Q: The target is chemotaxis protein CheY from Campylobacterales: MKKLKKLIVLYVEDEEKIIEKYAYFLKEYCHTVHVARDGEEAYALYKEHKPHLIVMDLLIPKLNGVGLAKKIRAENDAVAMIALTAYSDREILLNVVDLNFSSYLIKPVGRANLIQALVKVSNKIYDGRNIYLPHDCIWDTKSQTLFCNDVAINLTKRELKFFELLVQRGGIPCNDAEILFHVWEDEEDKSITNASIRTLVKNLRKKIPKNLIKNQYGVGYKIDL

The starting minibinder is: MKKKKKKKKKRKRRSEKQKEKLLKKLKKKLLKLALKFVDFKKKQADSDSDDGDDKKEIEKREKKYFEAYSRINDQIQLVKRL

Structure prediction before any mutation:
């Protein structure tokens, strides 16, 4: 919540009653909210104020929301974008999945869910070392610490290397050879085998939520991110 | 030297192919999730229910949707950086 008060937001919406509702809400939580009523104005304000976050309706005059998002993404992959719109069809959504929207919200959206979307963006902007995992787990890339339900999980050296490998692979399975090479790269003992991997995985699964690490049959181990 | 260079190039090509396959799968998953939620919201717009239990159920489904969308998009961005 404190990180929200540092956010500079560009809110793009053309309907005055909707602006009154959502701009008021955004101003309550964020540092500064700039309002644009069409895509051309939005692009100008984006260039001028360099916001951390753009909250946009996709159905706006002049340069529409998809067009605006494409124009921004052609030059800036870092700025966060949230869609906050009344309706979309398949064609709009096909574009959205390629444009890196942090959230796609359909009005009316509940206060709690809108706050959650803002908090997640703020955390990513100001604490970009964290990787959010299923089952309420967070991997801190700088401290190399796994947190589950806000509790640090005690990992052995080998468990840590293994978990780091799986996270770095982003959901691509790691086969036994890759695991042996990465996890035991500093090991001089010639007895390390594929059975060592099985023991490692068994012990790690005792410490973490069920199904966080999955076995893809015939391929290897992965984390669903 | 030539043998080591060829082996490294083959591993890089296989890794890029796996990356592209995973990205395509994740984008399809995100699209399906979003389309399903759009349909849910359309049905809610057509309903006149003011039942308190329905309101809690709607909020629970919205939370599940938001969490899933955000996680899948984060996963897409992570895979892109590999």
């Amino acid at each position: 919540m404190k990180k929200l008060k540092k956010l500079i937001v560009l809110y793009v919406e053309d309907e005055e009653k909707i602006i009154e509702k959502y701009a008021y809400f955004l101003k309550e939580y964020c540092h500064t909210v700039h309002v644009a009523r069409d895509g051309e104005e939005a692009y100008a304000l984006y260039k001028e104020h360099k916001p951390h976050l753009i909250v946009m309706d996709l159905l706006i005059p002049k340069l529409n929301g998809v067009g605006l998002a494409k124009k921004i993404r052609a030059e800036n992959d870092a700025v966060a974008m949230i869609a906050l719109t009344a309706y979309s069809d398949r064609e709009i959504l096909l574009n959205v999945v390629d444009l890196n929207f942090s959230s796609y919200l359909i009005k009316p959206v509940g206060r709690a869910n809108l706050i959650q979307a803002l908090v997640k963006v703020s955390n990513k902007i100001y604490d970009g070392r964290n990787i959010y995992l299923p089952h309420d787990c967070i991997w801190d890339t700088k401290s190399q610490t796994l947190f589950c339900n806000d509790v640090a999980i005690n990992l052995t050296k080998r468990e840590l290397k293994f978990f780091e490998l799986l996270v770095q692979r982003g959901g691509i399975p790691c086969n036994d050879a890759e695991i042996l090479f990465h996890v035991w790269e500093d090991e001089e003992d010639k007895s390390i085998t594929n059975a060592s991997i099985r023991t490692l995985v068994k012990n790690l699964r005792k410490k973490i939520p069920k199904n966080l690490i999955k076995n893809q049959y015939g391929v290897g181990y992965k984390i669903d991110l | 030297m030539k043998k080591k260079k060829k082996k490294k190039k083959k591993r890089k090509r296989r890794s890029e192919k796996q990356k592209e396959k995973l990205l395509k799968k994740l984008k399809k998953k995100l699209l399906k999730l979003a389309l399903k939620f759009v349909d849910f919201k359309k049905k809610q717009a057509d309903s006149d229910s003011d039942d308190g239990d329905d309101k809690k159920e709607i909020e629970k489904r919205e939370k599940k949707y938001f969490e899933a969308y955000s996680r899948i998009n984060d996963q897409i961005q992570l895979v892109k950086r590999l």

A: All structures and binding changes here are computed predictions, not measurements.

Q: The starting design is our template. Does changing its leucine 31 to valine and glutamine 75 to leucine enhance predicted affinity?

A: No, it is greatly diminished. On the binder's first helix, Val31 still meets the target's Leu93 and Leu94, but on the second, Leu75 loses glutamine's contact with the target's Leu225. The pose shifts, perhaps because the shorter valine sits differently, though either substitution could be responsible.

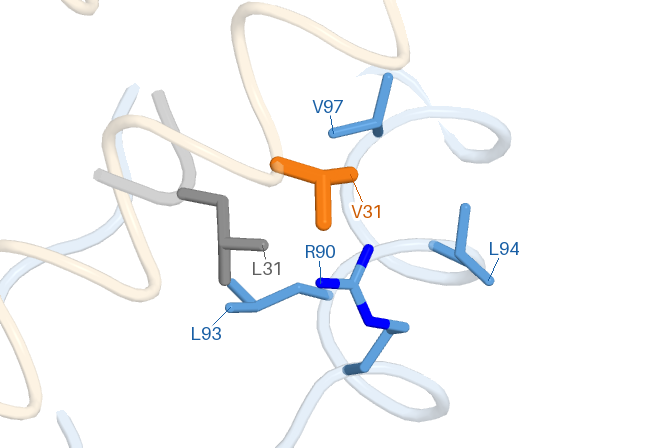
Leucine 31 to valine near the target's Leu93 and Leu94, with the old side chain gray, the new one orange and target residues blue. Dashes in these pictures mark polar contacts in a single prediction; the discussion ignores those that don't recur across predictions.

Q: Do lysine 63 to leucine and asparagine 73 to threonine weaken predicted binding?

A: Yes, they do. On the second helix, Leu63 settles against the target's Gln116, which lysine only grazed. However, Thr73 loses asparagine's hydrogen bonds to the target's Asn100 and Phe101 backbone, probably for lack of reach.

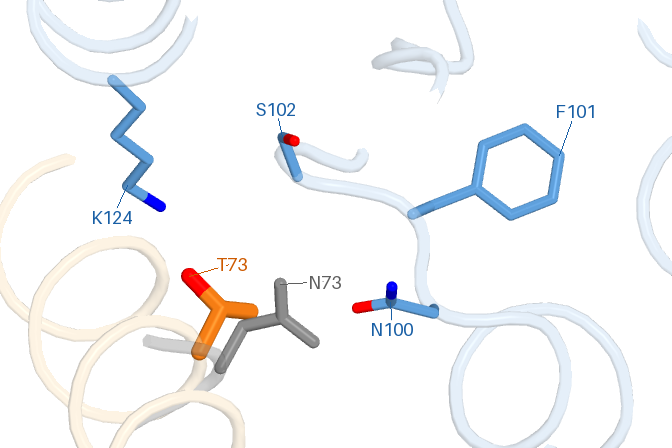
Asparagine 73 to threonine, with the target's Asn100, Phe101, Ser102 and Lys124.

Q: Sort glutamate 59 to asparagine with serine 70 to tyrosine: stronger, weaker or unchanged in the prediction?

A: Much weaker, with no reliable placement on the target. In the template, Glu59 only brushes the target's Asn113, while Ser70 hydrogen-bonds to the target's Lys120. A bulky ring may not fit there, but the two substitutions are not separated.

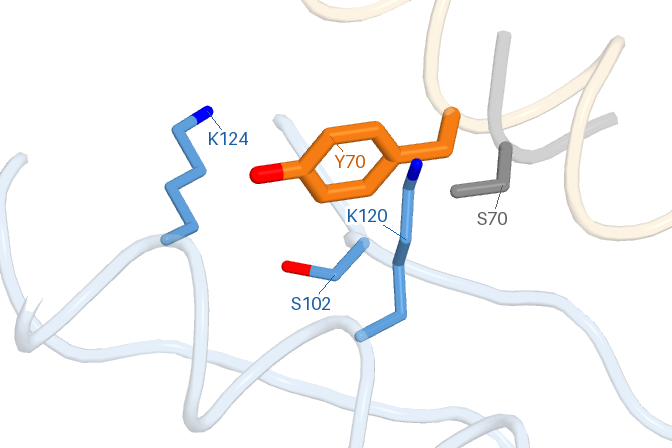
Serine 70 to tyrosine, with the target's Ser102, Lys120 and Lys124.

Q: Do arginine 71 to lysine and glutamine 75 to leucine impair modelled binding?

A: Yes, it is impaired. These second-helix positions lose their contacts with the target's Pro134 and Leu225, respectively. Keeping the charge at 71 does not preserve the packing, and a hydrophobic leucine finds no steady partner.

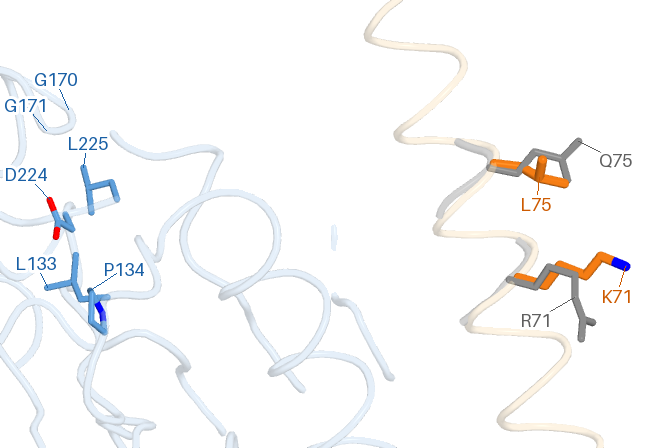
Arginine 71 to lysine and glutamine 75 to leucine, near the target's Pro134 and Leu225.

Q: Does the mutant with valine 38 to leucine and tyrosine 69 to asparagine show enhanced predicted affinity?

A: No, diminished. The binder shifts, and position 38 leaves the target's Tyr87 and Ile106 for Arg90, Leu93 and Leu94. Asn69 hydrogen-bonds to the target's Val97 backbone, but the ring that lay along target residues Ser102 to Tyr104 is gone. The binder also loses Leu31's packing and Lys27's salt bridge, so the new contacts apparently fail to compensate.

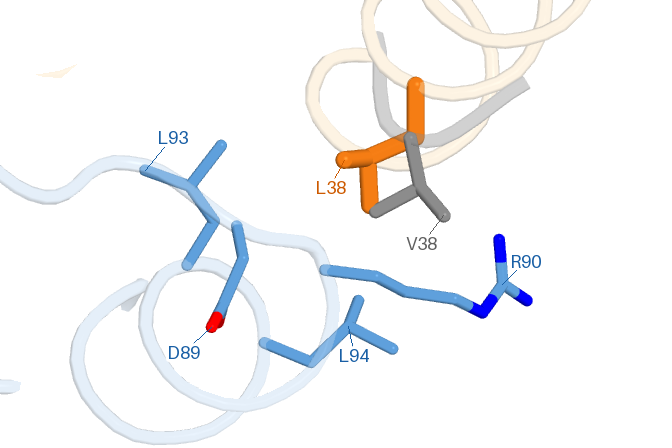
Valine 38 to leucine near the target's Arg90, Leu93 and Leu94, with the old binder laid onto the new pose.

Q: Do phenylalanine 37 to tyrosine and lysine 41 to arginine weaken modelled binding?

A: No, they strengthen it, and this mutant becomes the template. Both first-helix positions still rest on the target's Ile106. Arg41 keeps lysine's hydrogen bond to the target's Pro108 backbone and adds one to the Ile106 backbone, as suits a guanidinium group with several donors. The binder's Glu62 also engages the target's Gly110 and Asn113. Credit belongs to the pair.

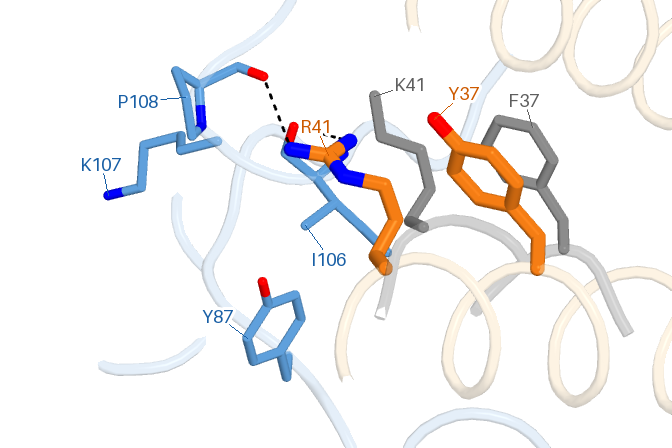
Phenylalanine 37 to tyrosine and lysine 41 to arginine, with the target's Tyr87, Ile106 and Pro108.

Q: How does the prediction sort lysine 8 to aspartate with serine 70 to threonine: stronger, weaker or unchanged?

A: Essentially unchanged, so the template stays. Position 8, early in the first helix, has no steady target contact with either charge. Thr70 leans on the target's Lys120, which serine only skims in this template, to no evident benefit.

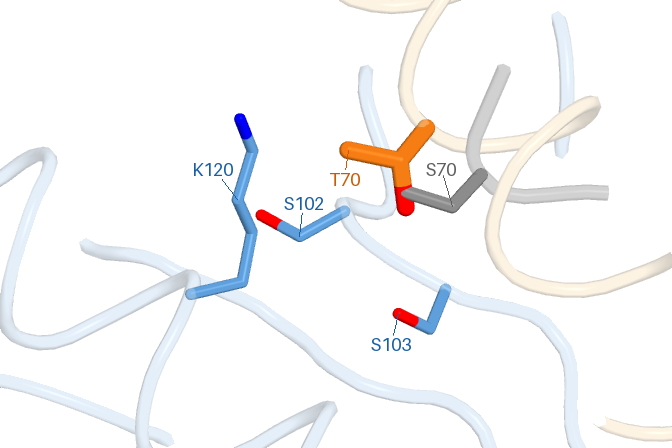
Serine 70 to threonine, with the target's Ser102, Ser103 and Lys120.

Q: Do alanine 45 to isoleucine and leucine 78 to histidine impair predicted binding?

A: No, it is left intact. Position 45 on the first helix stays clear of the target. His78, late in the second, gives up only a faint touch on the target's Leu225, so there seems little to lose.

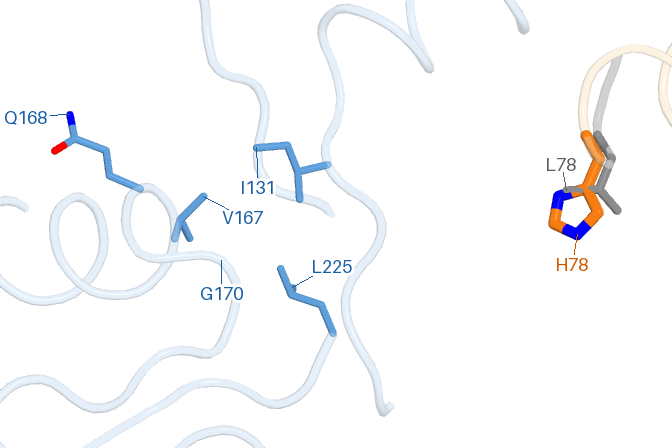
Leucine 78 to histidine, near the target's Ile131, Gln168 and Leu225.

Q: Do lysine 8 to tyrosine and phenylalanine 66 to isoleucine enhance computed affinity?

A: No, it falls sharply, and no dependable pose emerges. The template's Phe66 reaches from the second helix to the target's Ser103, Gln116, Ala117 and Lys120. Smaller, branched isoleucine probably cannot fill that space. Lys8 has no steady contact, making it the less likely cause.

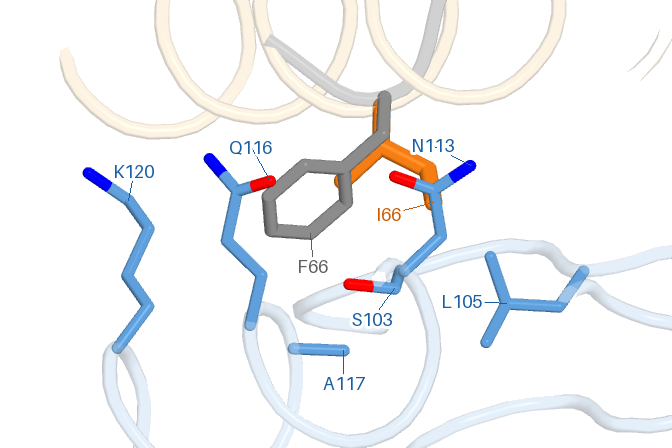
Phenylalanine 66 to isoleucine near the target's Ser103, Gln116, Ala117 and Lys120, with the mutant laid onto the earlier pose.

Q: Do lysine 8 to alanine and glutamine 18 to proline weaken predicted binding?

A: No, it looks unaffected. Proline can disrupt a helix, but neither first-helix position holds the target in the template or the mutant, which may explain the tolerance.

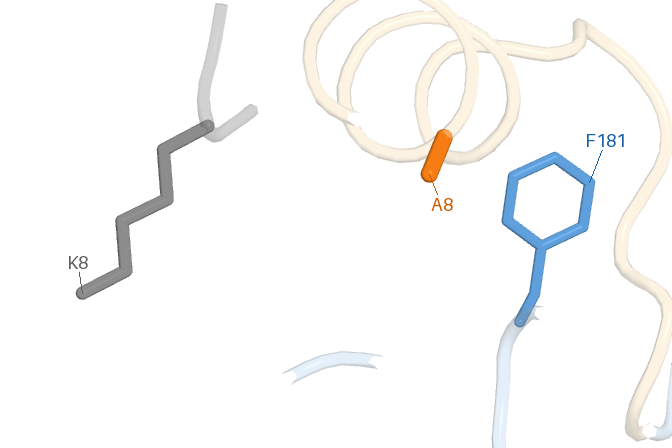
Lysine 8 to alanine, with the target's Phe181 and the old binder laid onto the new pose.

Q: Is leucine 31 to alanine with glutamate 62 to aspartate predicted to give a stronger binder, a weaker one or no change?

A: A weaker binder. Ala31 loses leucine's snug fit against the target's Leu93 and Leu94. On the second helix, Asp62 keeps the charge but loses hydrogen bonds to the target's Asn113 and Gly110 backbone. Both side chains seem too short, and either could account for the drop.

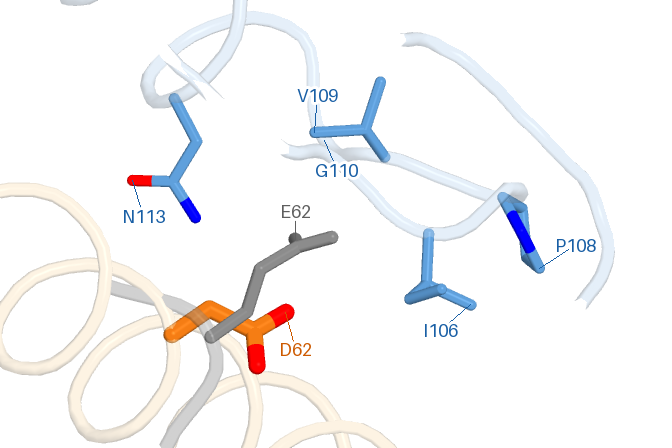
Glutamate 62 to aspartate, with the target's Val109, Gly110 and Asn113.

Q: Do lysine 4 to arginine and serine 70 to glutamine impair modelled binding?

A: No, it stays about level. Position 4 remains out of contact. Gln70 hydrogen-bonds to the target's Ser103 and lies against Lys120, yet the added contacts bring no clear gain, and the template stays.

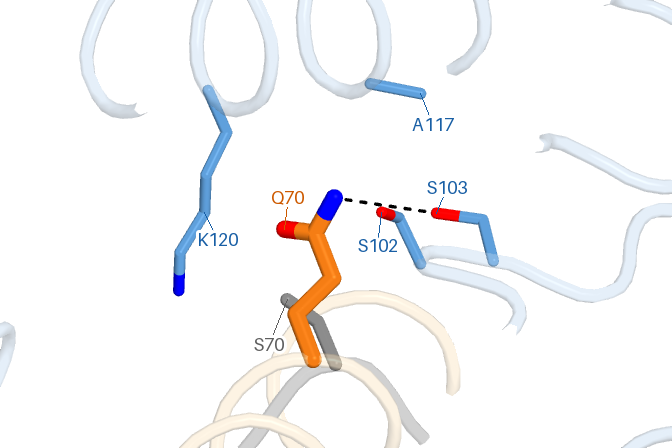
Serine 70 to glutamine, with the target's Ser103, Ala117 and Lys120.

Q: Do arginine 61 to tyrosine and asparagine 73 to histidine enhance predicted affinity?

A: Yes, and this mutant becomes the template. His73 keeps the hydrogen bonds to the target's Asn100 and Phe101 backbone, adds one to Lys124 and rests on Ser102. Its ring offers both polar atoms and a packing surface. Position 61, on the same helix, has no steady contact before or after, so histidine is the likelier contributor.

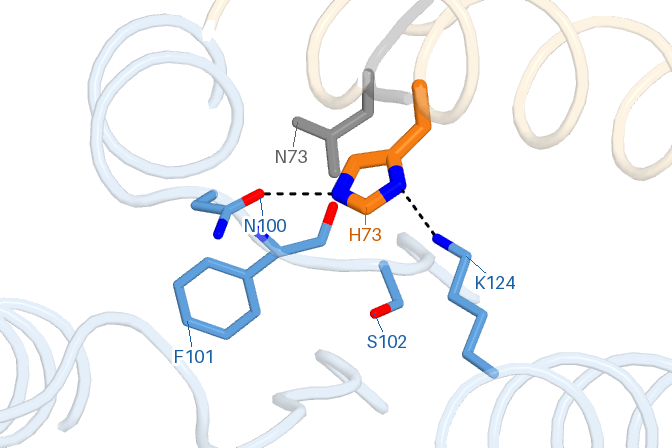
Asparagine 73 to histidine, with the target's Asn100, Phe101, Ser102 and Lys124.

Q: Do tyrosine 65 to histidine and histidine 73 to asparagine weaken computed binding?

A: Yes, they do. On the second helix, the shorter His65 loses tyrosine's hydrogen bond to the target's Tyr104 backbone. Asn73 now only skims the target loop around Asn100. This fits a preference for histidine at 73, though the loss at 65 may matter too.

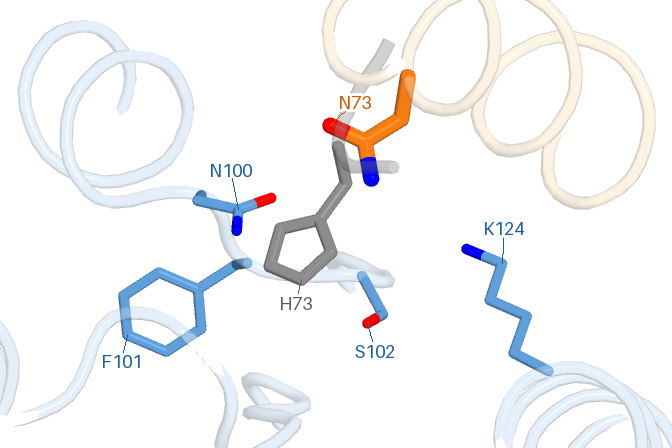
Histidine 73 to asparagine, with the target's Asn100, Phe101, Ser102 and Lys124.

Q: Sort lysine 8 to tyrosine with alanine 34 to leucine: predicted stronger, weaker or unchanged?

A: No real change. Leu34, on the first helix, keeps contact with the target's Leu93 and also reaches Tyr104, without clear benefit. Tyr8 finds no partner, and its apparent harmlessness here points to isoleucine 66 as the cause of the earlier collapse.

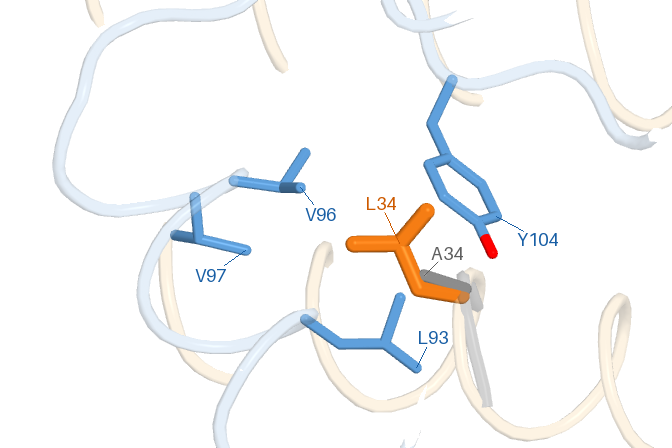
Alanine 34 to leucine near the target's Leu93 and Tyr104, with the old binder laid onto the new pose.

Q: Which design comes out best overall?

A: The template carrying phenylalanine 37 to tyrosine, lysine 41 to arginine, arginine 61 to tyrosine and asparagine 73 to histidine. It has a confidently modelled interface and is predicted to bind better than the start: MKKKKKKKKKRKRRSEKQKEKLLKKLKKKLLKLALKYVDFRKKQADSDSDDGDDKKEIEKYEKKYFEAYSRIHDQIQLVKRL

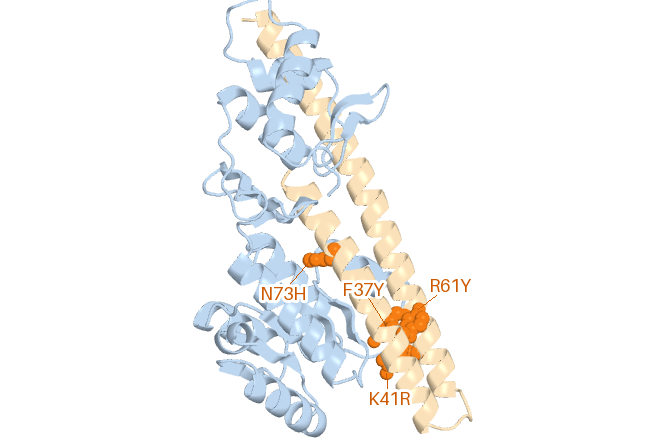
The final complex, with the target pale blue, the binder pale orange and side chains that differ from the start as orange spheres.

Q: What does this target want from a binder?

A: On the binder's first helix, the predictions favor hydrophobic side chains, such as Leu31, against the target's Leu93, Leu94 and Val97. They also favor Tyr37 and Arg41 together, hydrogen-bonding to the target's backbone at Ile106 and Pro108.

On the second helix, they favor a large aromatic at 66, tyrosines at 65 and 69 along the target's strand, glutamate at 62 reaching the target's Asn113, and histidine at 73 bridging the target's Asn100 and Lys124. Salt bridges persist from the binder's Lys27 to the target's Asp98, and from its Asp74 to the target's Lys120 and Lys124.

Binder positions 4, 8, 18 and 45 look permissive, and 70 accepts serine, threonine or glutamine. The predictions argue against shrinking 31, 62, 65, 66, 69 or 73, and against tyrosine at 70 or leucine at 75, though each of these comes paired with another substitution.